# Editing an antibody Fv against a stress responsive A/B barrel domain

The starting design was an antibody Fv modelled against a stress responsive A/B barrel domain protein from Acidithrix.

Target sequence: MLRHMVIFKFKEDTDPKAIDLLADELSKFYTGYVGFTKAIRGKDLKLRQGNGDLGICVDFESEQEFRAYADDKDHLELIKNYVAPIIESRAAVQIEI

Starting design: VH: QVQLQESGPGLVAPSQSLSITCTVSGFSLTDYKVNWVRQPPGKGLEWLGMINHEGITYYNSALKSRLSISKDNSKSQVFLKMNSLHTDDTARYYCARSYFLAMAYWGQGTTLTVSS VL: DIVLTQSPASLSASVGETVTITCRASGNEEVNVAWYQQKQGKSPQLLVYSTDKLADGVPSRFSGSGSGTQYSLKINSLQPEDFGSYYCQHGDKSSVTFGGGTKLEIK

Predicted complex (target, then binder):
Amino acid sequence: MLRHMVIFKFKEDTDPKAIDLLADELSKFYTGYVGFTKAIRGKDLKLRQGNGDLGICVDFESEQEFRAYADDKDHLELIKNYVAPIIESRAAVQIEI
Amino acid sequence: QVQLQESGPGLVAPSQSLSITCTVSGFSLTDYKVNWVRQPPGKGLEWLGMINHEGITYYNSALKSRLSISKDNSKSQVFLKMNSLHTDDTARYYCARSYFLAMAYWGQGTTLTVSS
Amino acid sequence: DIVLTQSPASLSASVGETVTITCRASGNEEVNVAWYQQKQGKSPQLLVYSTDKLADGVPSRFSGSGSGTQYSLKINSLQPEDFGSYYCQHGDKSSVTFGGGTKLEIK
């Protein structure tokens, strides 16, 4: 089983409405997507300095399911429309669990 | 222009196997997912399964022991095989291309009659 | 698997009326629905995807809404070409489910 984890940091003066819209579209995408076992996302709680702004964790049965997710046309459209305009940086890791 | 077209045997005896082909055009099977859906006469739609762009398959849990979906990307064809047919499998069988969680493009469907 | 329950199972209405068809999901999880129209003898046609997004070429008298476990398709100012069957649909982690359908008959 593979765990994909992503941390987004948004541009400093990003409109909070754009962040809320992204969160809504992510929820719609994962609610309708076939091909994962678990998806968790949430805004950072601001408990430590140096944190990102939004975290995503998605579990897959296999590396092949992750590859399908990573190059999914609908997923890429969501990134283009809602992530790309506001993103400052992205960190990601895939680990075996 | 996106098109999907189903072709199948029309009439099959009980206990035999069904093989239906979905031929697609206007898109690549390496980019898009294809679903199989059936509709018994006078009844609703029932999802059978899907093959994604990477070739991973997902099946209706009630039917998965009898179903097999595969594809040939180079021929633009998706295949549905169903074993151990019953008269209850009499239906129109559709293939449809996914868009997000939805199915935006459908074939015309092909009718299968299971009759002794 | 999530069960989608559509209501009503059948509905008669006059041209010009507004009708609402509902789709309820089993369990407590939020779902995301698509809506289809199927005219007699034809393939289904996508009306709404992602709960509230209108598919290309669909008249604006159609609209989708909902949240949680309850979702609706609304047809304003019913036209003669709107009679037929309507289905909701949801995808879940490993499967896709259709509602049982609603038959809309024009009086």
């Amino acid at each position: 089983m593979l765990r994909h984890m992503v941390i987004f940091k948004f541009k400093e003066d990003t409109d909070p409405k754009a962040i809320d819209l992204l969160a809504d579209e992510l929820s719609k995408f994962y609610t309708g997507y076939v091909g994962f076992t678990k998806a968790i996302r949430g805004k950072d709680l601001k408990l430590r300095q140096g944190n990102g702004d939004l975290g995503i964790c998605v579990d897959f049965e296999s590396e092949q399911e992750f590859r399908a997710y990573a190059d999914d046309k609908d997923h890429l459209e969501l990134i283009k429309n809602y992530v790309a305009p506001i993103i400052e940086s992205r960190a990601a890791v895939q680990i075996e669990i | 222009q996106v098109q999907l077209q189903e072709s199948g045997p029309g009439l099959v005896a009980p206990s035999q196997s069904l093989s239906i082909t979905c031929t697609v055009s206007g898109f690549s099977l390496t980019d898009y997912k294809v679903n199989w859906v059936r509709q018994p006469p006078g009844k609703g739609l029932e999802w059978l399964g899907m093959i994604n762009h990477e070739g991973i398959t997902y099946y209706n849990s009630a039917l998965k022991s009898r179903l097999s979906i595969s594809k040939d990307n180079s021929k633009s064809q998706v295949f549905l095989k169903m074993n151990s047919l019953h008269t209850d499998d009499t239906a129109r069988y559709y293939c449809a291309r996914s868009y997000f969680l939805a199915m935006a493009y459908w074939g015309q469907g092909t009718t299968l009659t299971v009759s002794s | 698997d999530i069960v989608l329950t559509q209501s009503p199972a059948s509905l008669s209405a006059s041209v010009g009326e507004t009708v609402t068809i509902t789709c309820r999901a089993s369990g407590n999880e939020e779902v995301n629905v698509a809506w289809y129209q199927q005219k007699q003898g034809k393939s289904p046609q996508l009306l709404v995807y992602s709960t509230d997004k209108l598919a290309d070429g669909v008249p604006s008298r159609f609209s989708g809404s909902g949240s949680g476990t309850q979702y609706s398709l609304k047809i304003n100012s019913l036209q003669p070409e709107d009679f037929g069957s309507y289905y909701c649909q949801h995808g879940d982690k490993s499967s896709v489910t259709f509602g049982g359908g609603t038959k809309l008959e024009i009086k």

All structures were computed, and effects on binding were judged from those predictions, not measured. Heavy chain (HC) and light chain (LC) residues are numbered sequentially along each chain.

The HC lay against the largely acidic, helical stretch from target Q64 to E77. The LC met the helix bearing target E25, K28 and T31, and both chains touched the following loop, around target V34 and G35. Each candidate was built from, and compared with, the best design so far, called the template.

## HC N52D + LC G91Q

HC N52 (CDR-H2) grazed target A68, and LC G91 (CDR-L3) grazed target T31 and G32. The predicted effect of the pair on binding was strongly unfavorable. No reliable pose emerged. Added negative charge near an acidic surface, or bulk replacing glycine, could have been responsible.

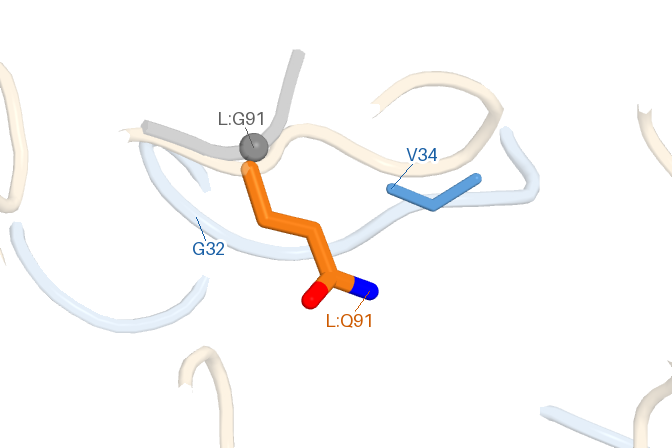
LC G91Q, laid onto the template's pose, near target G32 and V34, with the old side chain gray, the new one orange and target residues blue. Only one of the repeated predictions is pictured each time, with dashes for its possible hydrogen bonds; the discussion ignores those that don't recur across predictions.

## LC E30P

LC E30 (CDR-L1) only brushed target T31. Per the model, binding after E30P moved neither up nor down, and the template stayed. Proline made the same glancing contact, suggesting that the position contributed little at this stage.

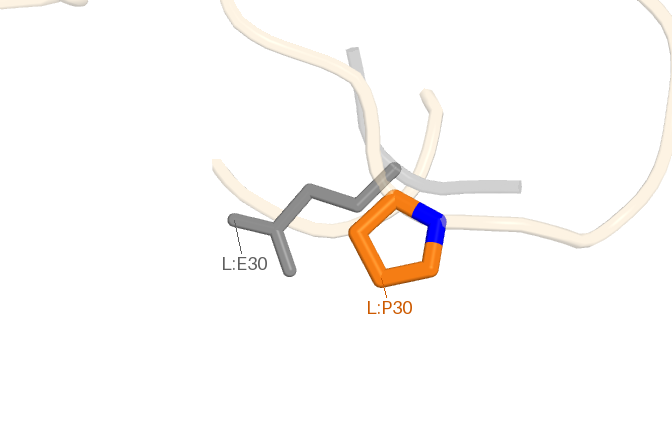
LC E30P, with no target residue close enough to be drawn.

## HC H53R + LC K53L

HC H53 (CDR-H2) rested on target A68 and D72, hydrogen bonding to D71 and the A68 backbone. LC K53 (CDR-L2) formed a salt bridge with target E25. Given these edits, the model expected greatly diminished binding. It found no credible pose. Arginine may have fitted poorly despite its complementary charge, and leucine cannot form a salt bridge.

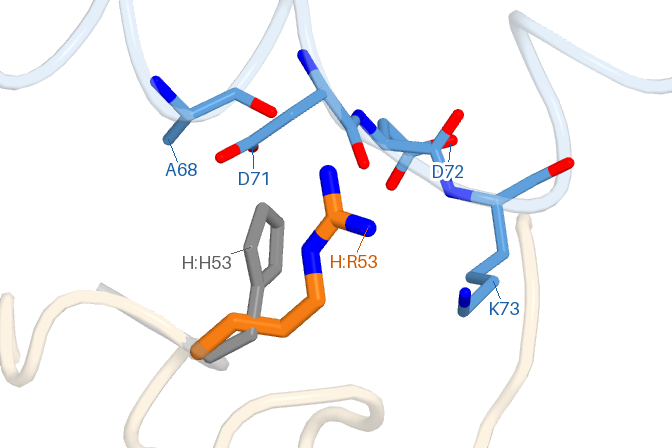
HC H53R, laid onto the template's pose, with target A68, D71, D72 and K73.

## HC Y58N

HC Y58 (CDR-H2) lay against target V34 and G35 and hydrogen bonded to E65. The computed effect of Y58N on binding was markedly unfavorable. Asparagine kept only the V34 contact, and elsewhere HC H53 lost its bond to target D71. Tyrosine's reach, with its ring on the loop and its hydroxyl at the helix, probably steadied the interface.

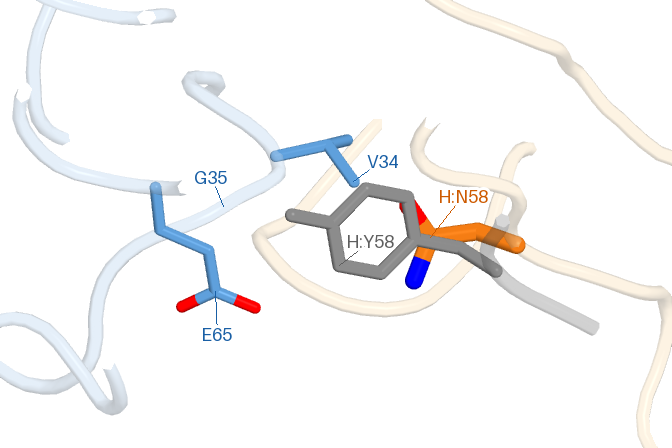
HC Y58N with target V34, G35 and E65.

## HC L101A

HC L101 (CDR-H3) sat against target G32. In the model, binding after L101A moved upward, and this candidate became the template. Alanine kept the same contact, so leucine's hydrophobic bulk was apparently unnecessary and may have hindered a close approach to the helix end.

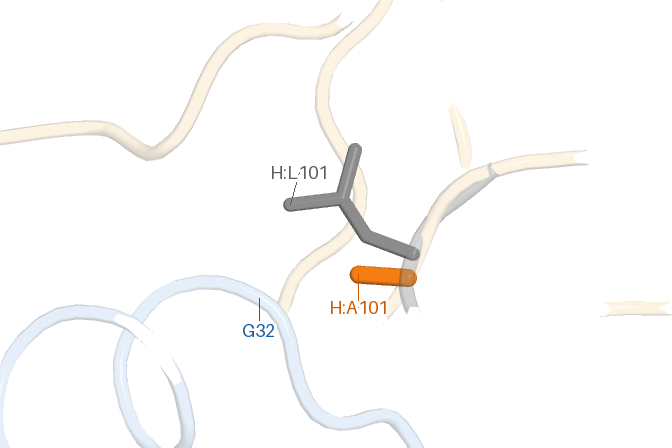
HC L101A with target G32.

## LC N32S

LC N32 (CDR-L1) touched target K28 and T31 and hydrogen bonded to the K28 backbone. Given N32S, the model expected essentially unaltered binding, and the edit was not kept. Serine retained only packing against K28, so the hydrogen bond seemed dispensable in this template.

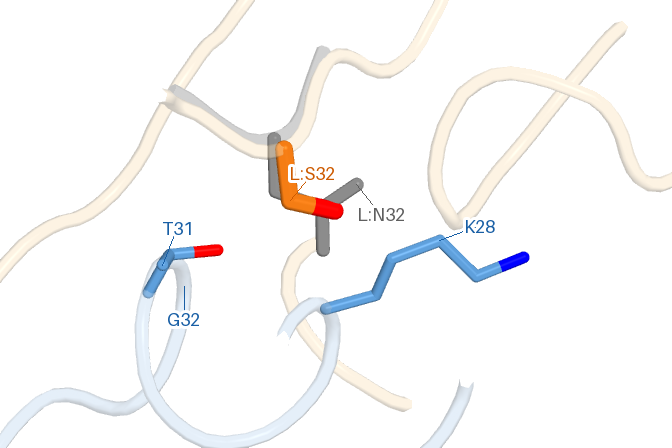
LC N32S with target K28, T31 and G32.

## LC S50Y

LC S50 (CDR-L2) scarcely reached target K28. The predicted effect of S50Y on binding was negligible, leaving the template unchanged. The ring settled against target K28 and F29, but LC K53 lost a hydrogen bond to target Y82, perhaps cancelling the gain.

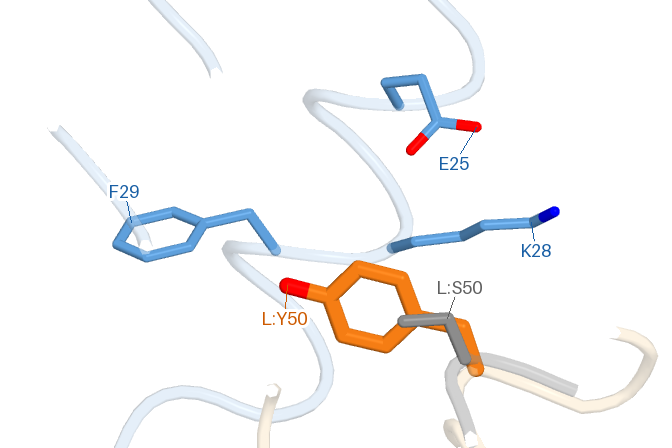
LC S50Y with target E25, K28 and F29.

## HC A102G + LC S50Y + LC D92Y

HC A102 (CDR-H3) had no lasting target contact, LC S50 grazed target K28, and LC D92 (CDR-L3) skimmed target T31 through V34. Per the model, binding rose, and all three edits entered the template.

LC Y92 packed against target Y30, T31 and F36, LC Y50 met target K28, and HC G102 made no steady contact. LC K93 gained a backbone bond to target F36. Since S50Y alone had been neutral, replacing aspartate with a ring beside an aromatic patch was a plausible explanation, though that edit was not isolated.

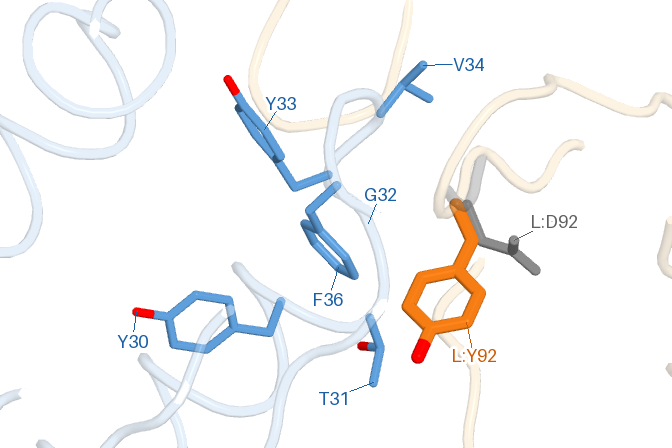
LC D92Y with target Y30, T31, G32, Y33, V34 and F36.

## HC I56F + LC E30D + LC G91N

HC I56 (CDR-H2) leaned on target Q64 and E65, while LC G91 skimmed target T31 through V34. LC E30 now touched target T31, hydrogen bonded to S27 and formed a salt bridge with R41. Given these edits, the model expected much weaker binding.

HC F56 kept isoleucine's partners, but the shorter LC D30 lost target S27 and R41. LC N91 gained contacts with target G32 and V34, while LC K93 lost its bond to target F36. Lost reach or a crowded loop could explain the decline.

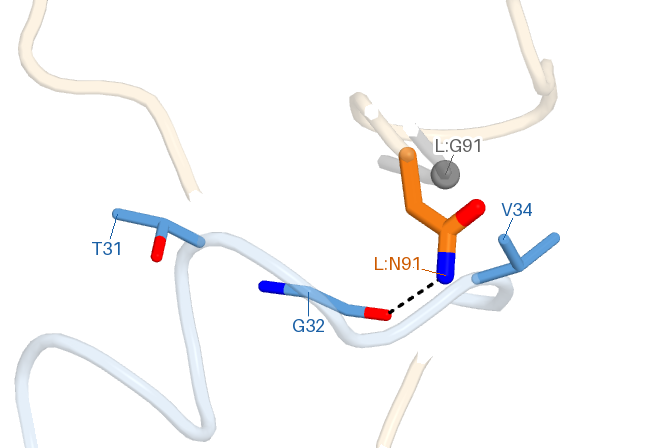
LC G91N with target T31, G32 and V34.

## LC E30W + LC N32G

LC E30 engaged target S27, T31 and R41, and LC N32 hydrogen bonded to target T31 and the K28 backbone. The computed effect on binding was heavily unfavorable. Both replacements merely brushed T31, and the salt bridges from LC D52 and K53 to target K28 and E25 disappeared. Stripping these polar side chains probably loosened the LC's hold along the helix.

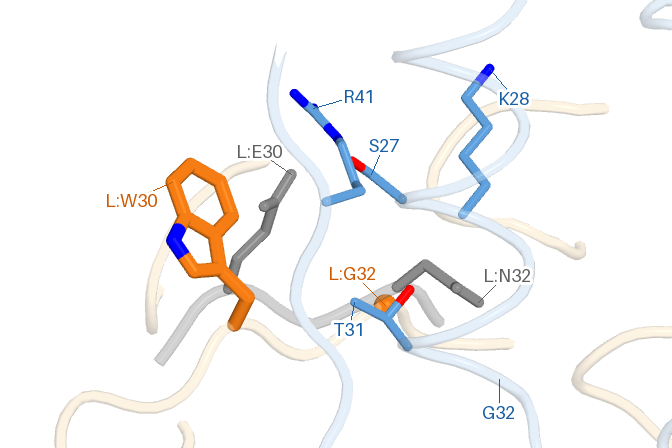
LC E30W + LC N32G with target S27, K28, T31, G32 and R41.

## HC H53N + LC E30L

HC H53 packed on target A68 and D72, and LC E30 held target S27, T31 and R41. Modelled binding after these edits fell sharply. HC N53 preserved the bond to the target A68 backbone but lost D72, and LC L30 only grazed target T31. Either loss could have mattered, although the recurring loss of the R41 salt bridge suggested that glutamate had become valuable since the neutral proline edit.

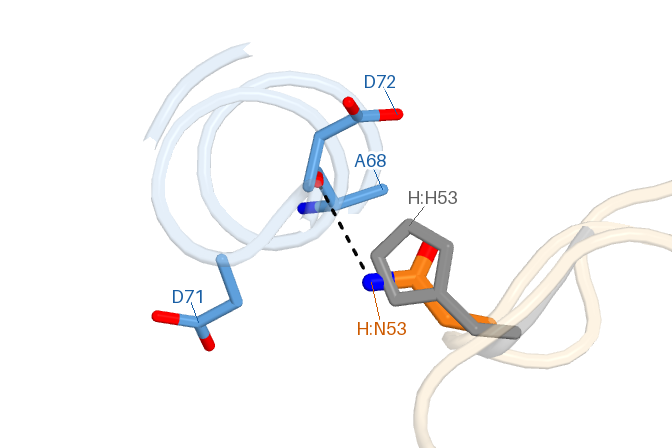
HC H53N with target A68, D71 and D72.

## HC N52Y + LC N32Y + LC Y50S

HC N52 grazed target A68, LC N32 hydrogen bonded to target K28 and T31, and LC Y50 rested on target K28. Given this combination, the model expected far poorer binding.

HC Y52 reached target Y33 and the V34 backbone, and LC S50 still met target K28. However, LC Y32 packed on target T31 without asparagine's hydrogen bonds, and LC Y92 lost target Y30 and T31. The added rings may have displaced better contacts.

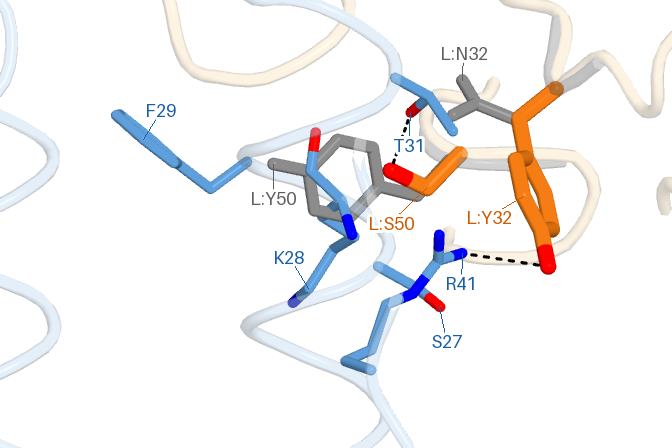
LC N32Y + LC Y50S, with the old binder laid onto the new pose, near target S27, K28, F29, T31 and R41.

## HC D31E + HC I56M + LC K93S

HC D31 (CDR-H1) formed a salt bridge with target K73, and HC I56 touched target Q64 and E65. LC K93 (CDR-L3) packed on target F36 and T37 and bonded backbone to backbone with Y33, G35 and F36. The predicted effect on binding was effectively null, and the template stood.

HC E31 touched target K73 without the salt bridge, and HC M56 kept isoleucine's partners. LC S93 retained the backbone pairing, which likely mattered more than the side chain, and added bonds to the target F36 and T37 backbone.

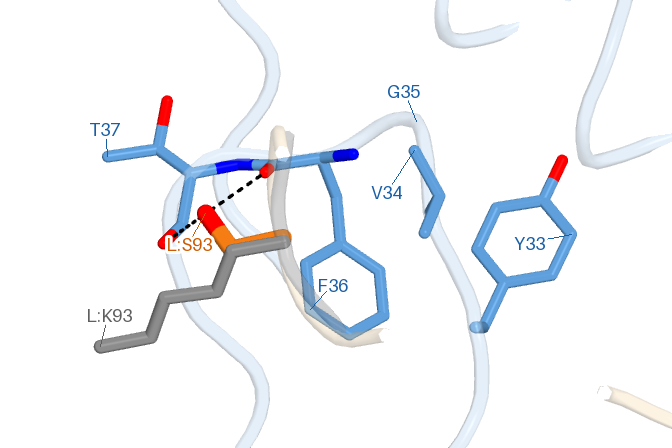
LC K93S with target Y33, V34, G35, F36 and T37.

## HC E54S + HC A101N

HC E54 (CDR-H2) touched target A68, close to the like charge of D71, and HC A101 met target G32. Per the model, binding moved upward, and both edits joined the template. HC S54 only brushed target A68 and D71, HC N101 kept the G32 contact, and LC Y50 gained target F29. Relief of charge repulsion was a likely contributor, but neither edit was tested alone.

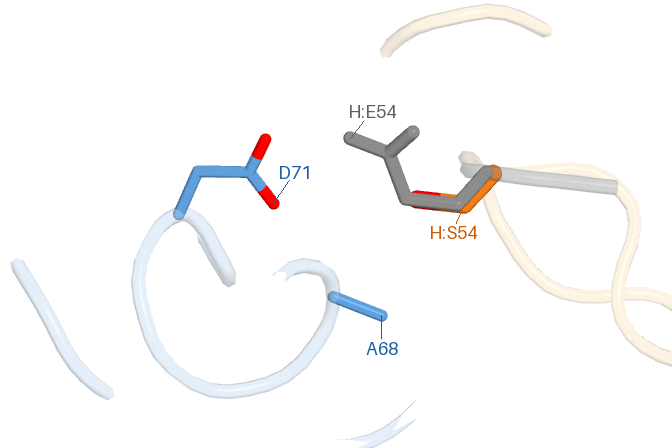
HC E54S with target A68 and D71.

## HC Y58L + LC Y50F

HC Y58 spanned target V34, G35 and E65, and LC Y50 lay against target K28 and F29. Given these edits, the model expected severely diminished binding. LC F50 kept its contacts, whereas HC L58, like asparagine earlier, retained only target V34. That parallel pointed to the loss of HC Y58 as the probable cause.

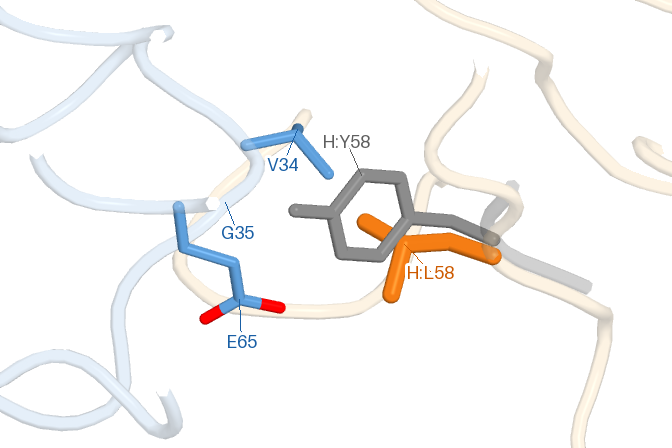
HC Y58L with target V34, G35 and E65.

## The final design

The best design carried HC E54S + L101N + A102G and LC S50Y + D92Y. Its interface was modelled with confidence, and its predicted binding was far better than that of the starting design.

Final sequence: VH: QVQLQESGPGLVAPSQSLSITCTVSGFSLTDYKVNWVRQPPGKGLEWLGMINHSGITYYNSALKSRLSISKDNSKSQVFLKMNSLHTDDTARYYCARSYFNGMAYWGQGTTLTVSS VL: DIVLTQSPASLSASVGETVTITCRASGNEEVNVAWYQQKQGKSPQLLVYYTDKLADGVPSRFSGSGSGTQYSLKINSLQPEDFGSYYCQHGYKSSVTFGGGTKLEIK

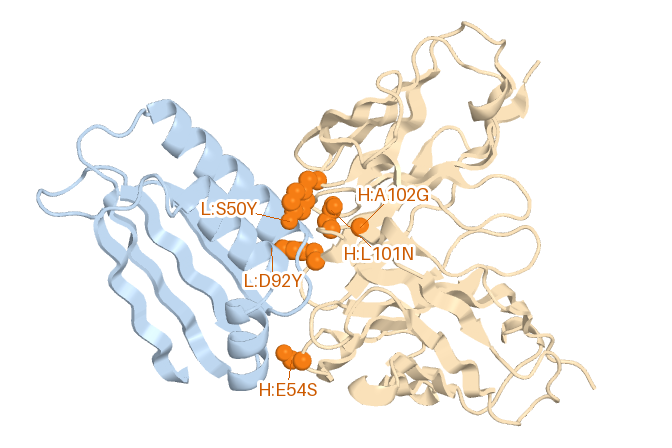
The whole final complex, with the target pale blue, the binder pale orange and side chains that differ from the start as orange spheres.

## What the target asks of a binder

The predictions favored tyrosine at HC 58, bridging the target V34–G35 loop and E65; this was the best supported requirement. Alanine was preferred to leucine at HC 101, facing target G32, and asparagine also appeared to suit it.

Evidence from combined edits was less certain. It favored histidine at HC 53 beside target D71 and D72, a small neutral residue at HC 54, and tyrosine at LC 92 against target Y30 and F36. With that tyrosine present, it favored glutamate at LC 30 reaching target R41, and asparagine at LC 32 bonding to target K28 and T31. The final interface also retained the LC 93 backbone pairing with the target loop, and salt bridges from HC K33, LC D52 and LC K53 to target D72, K28 and E25, respectively.

The predictions argued against shortening HC 58 and, more tentatively, against negative charge near target D71, added bulk at LC 32 or LC 91, and replacing HC N52. New contacts alone did not ensure better predicted binding, particularly when established ones were lost.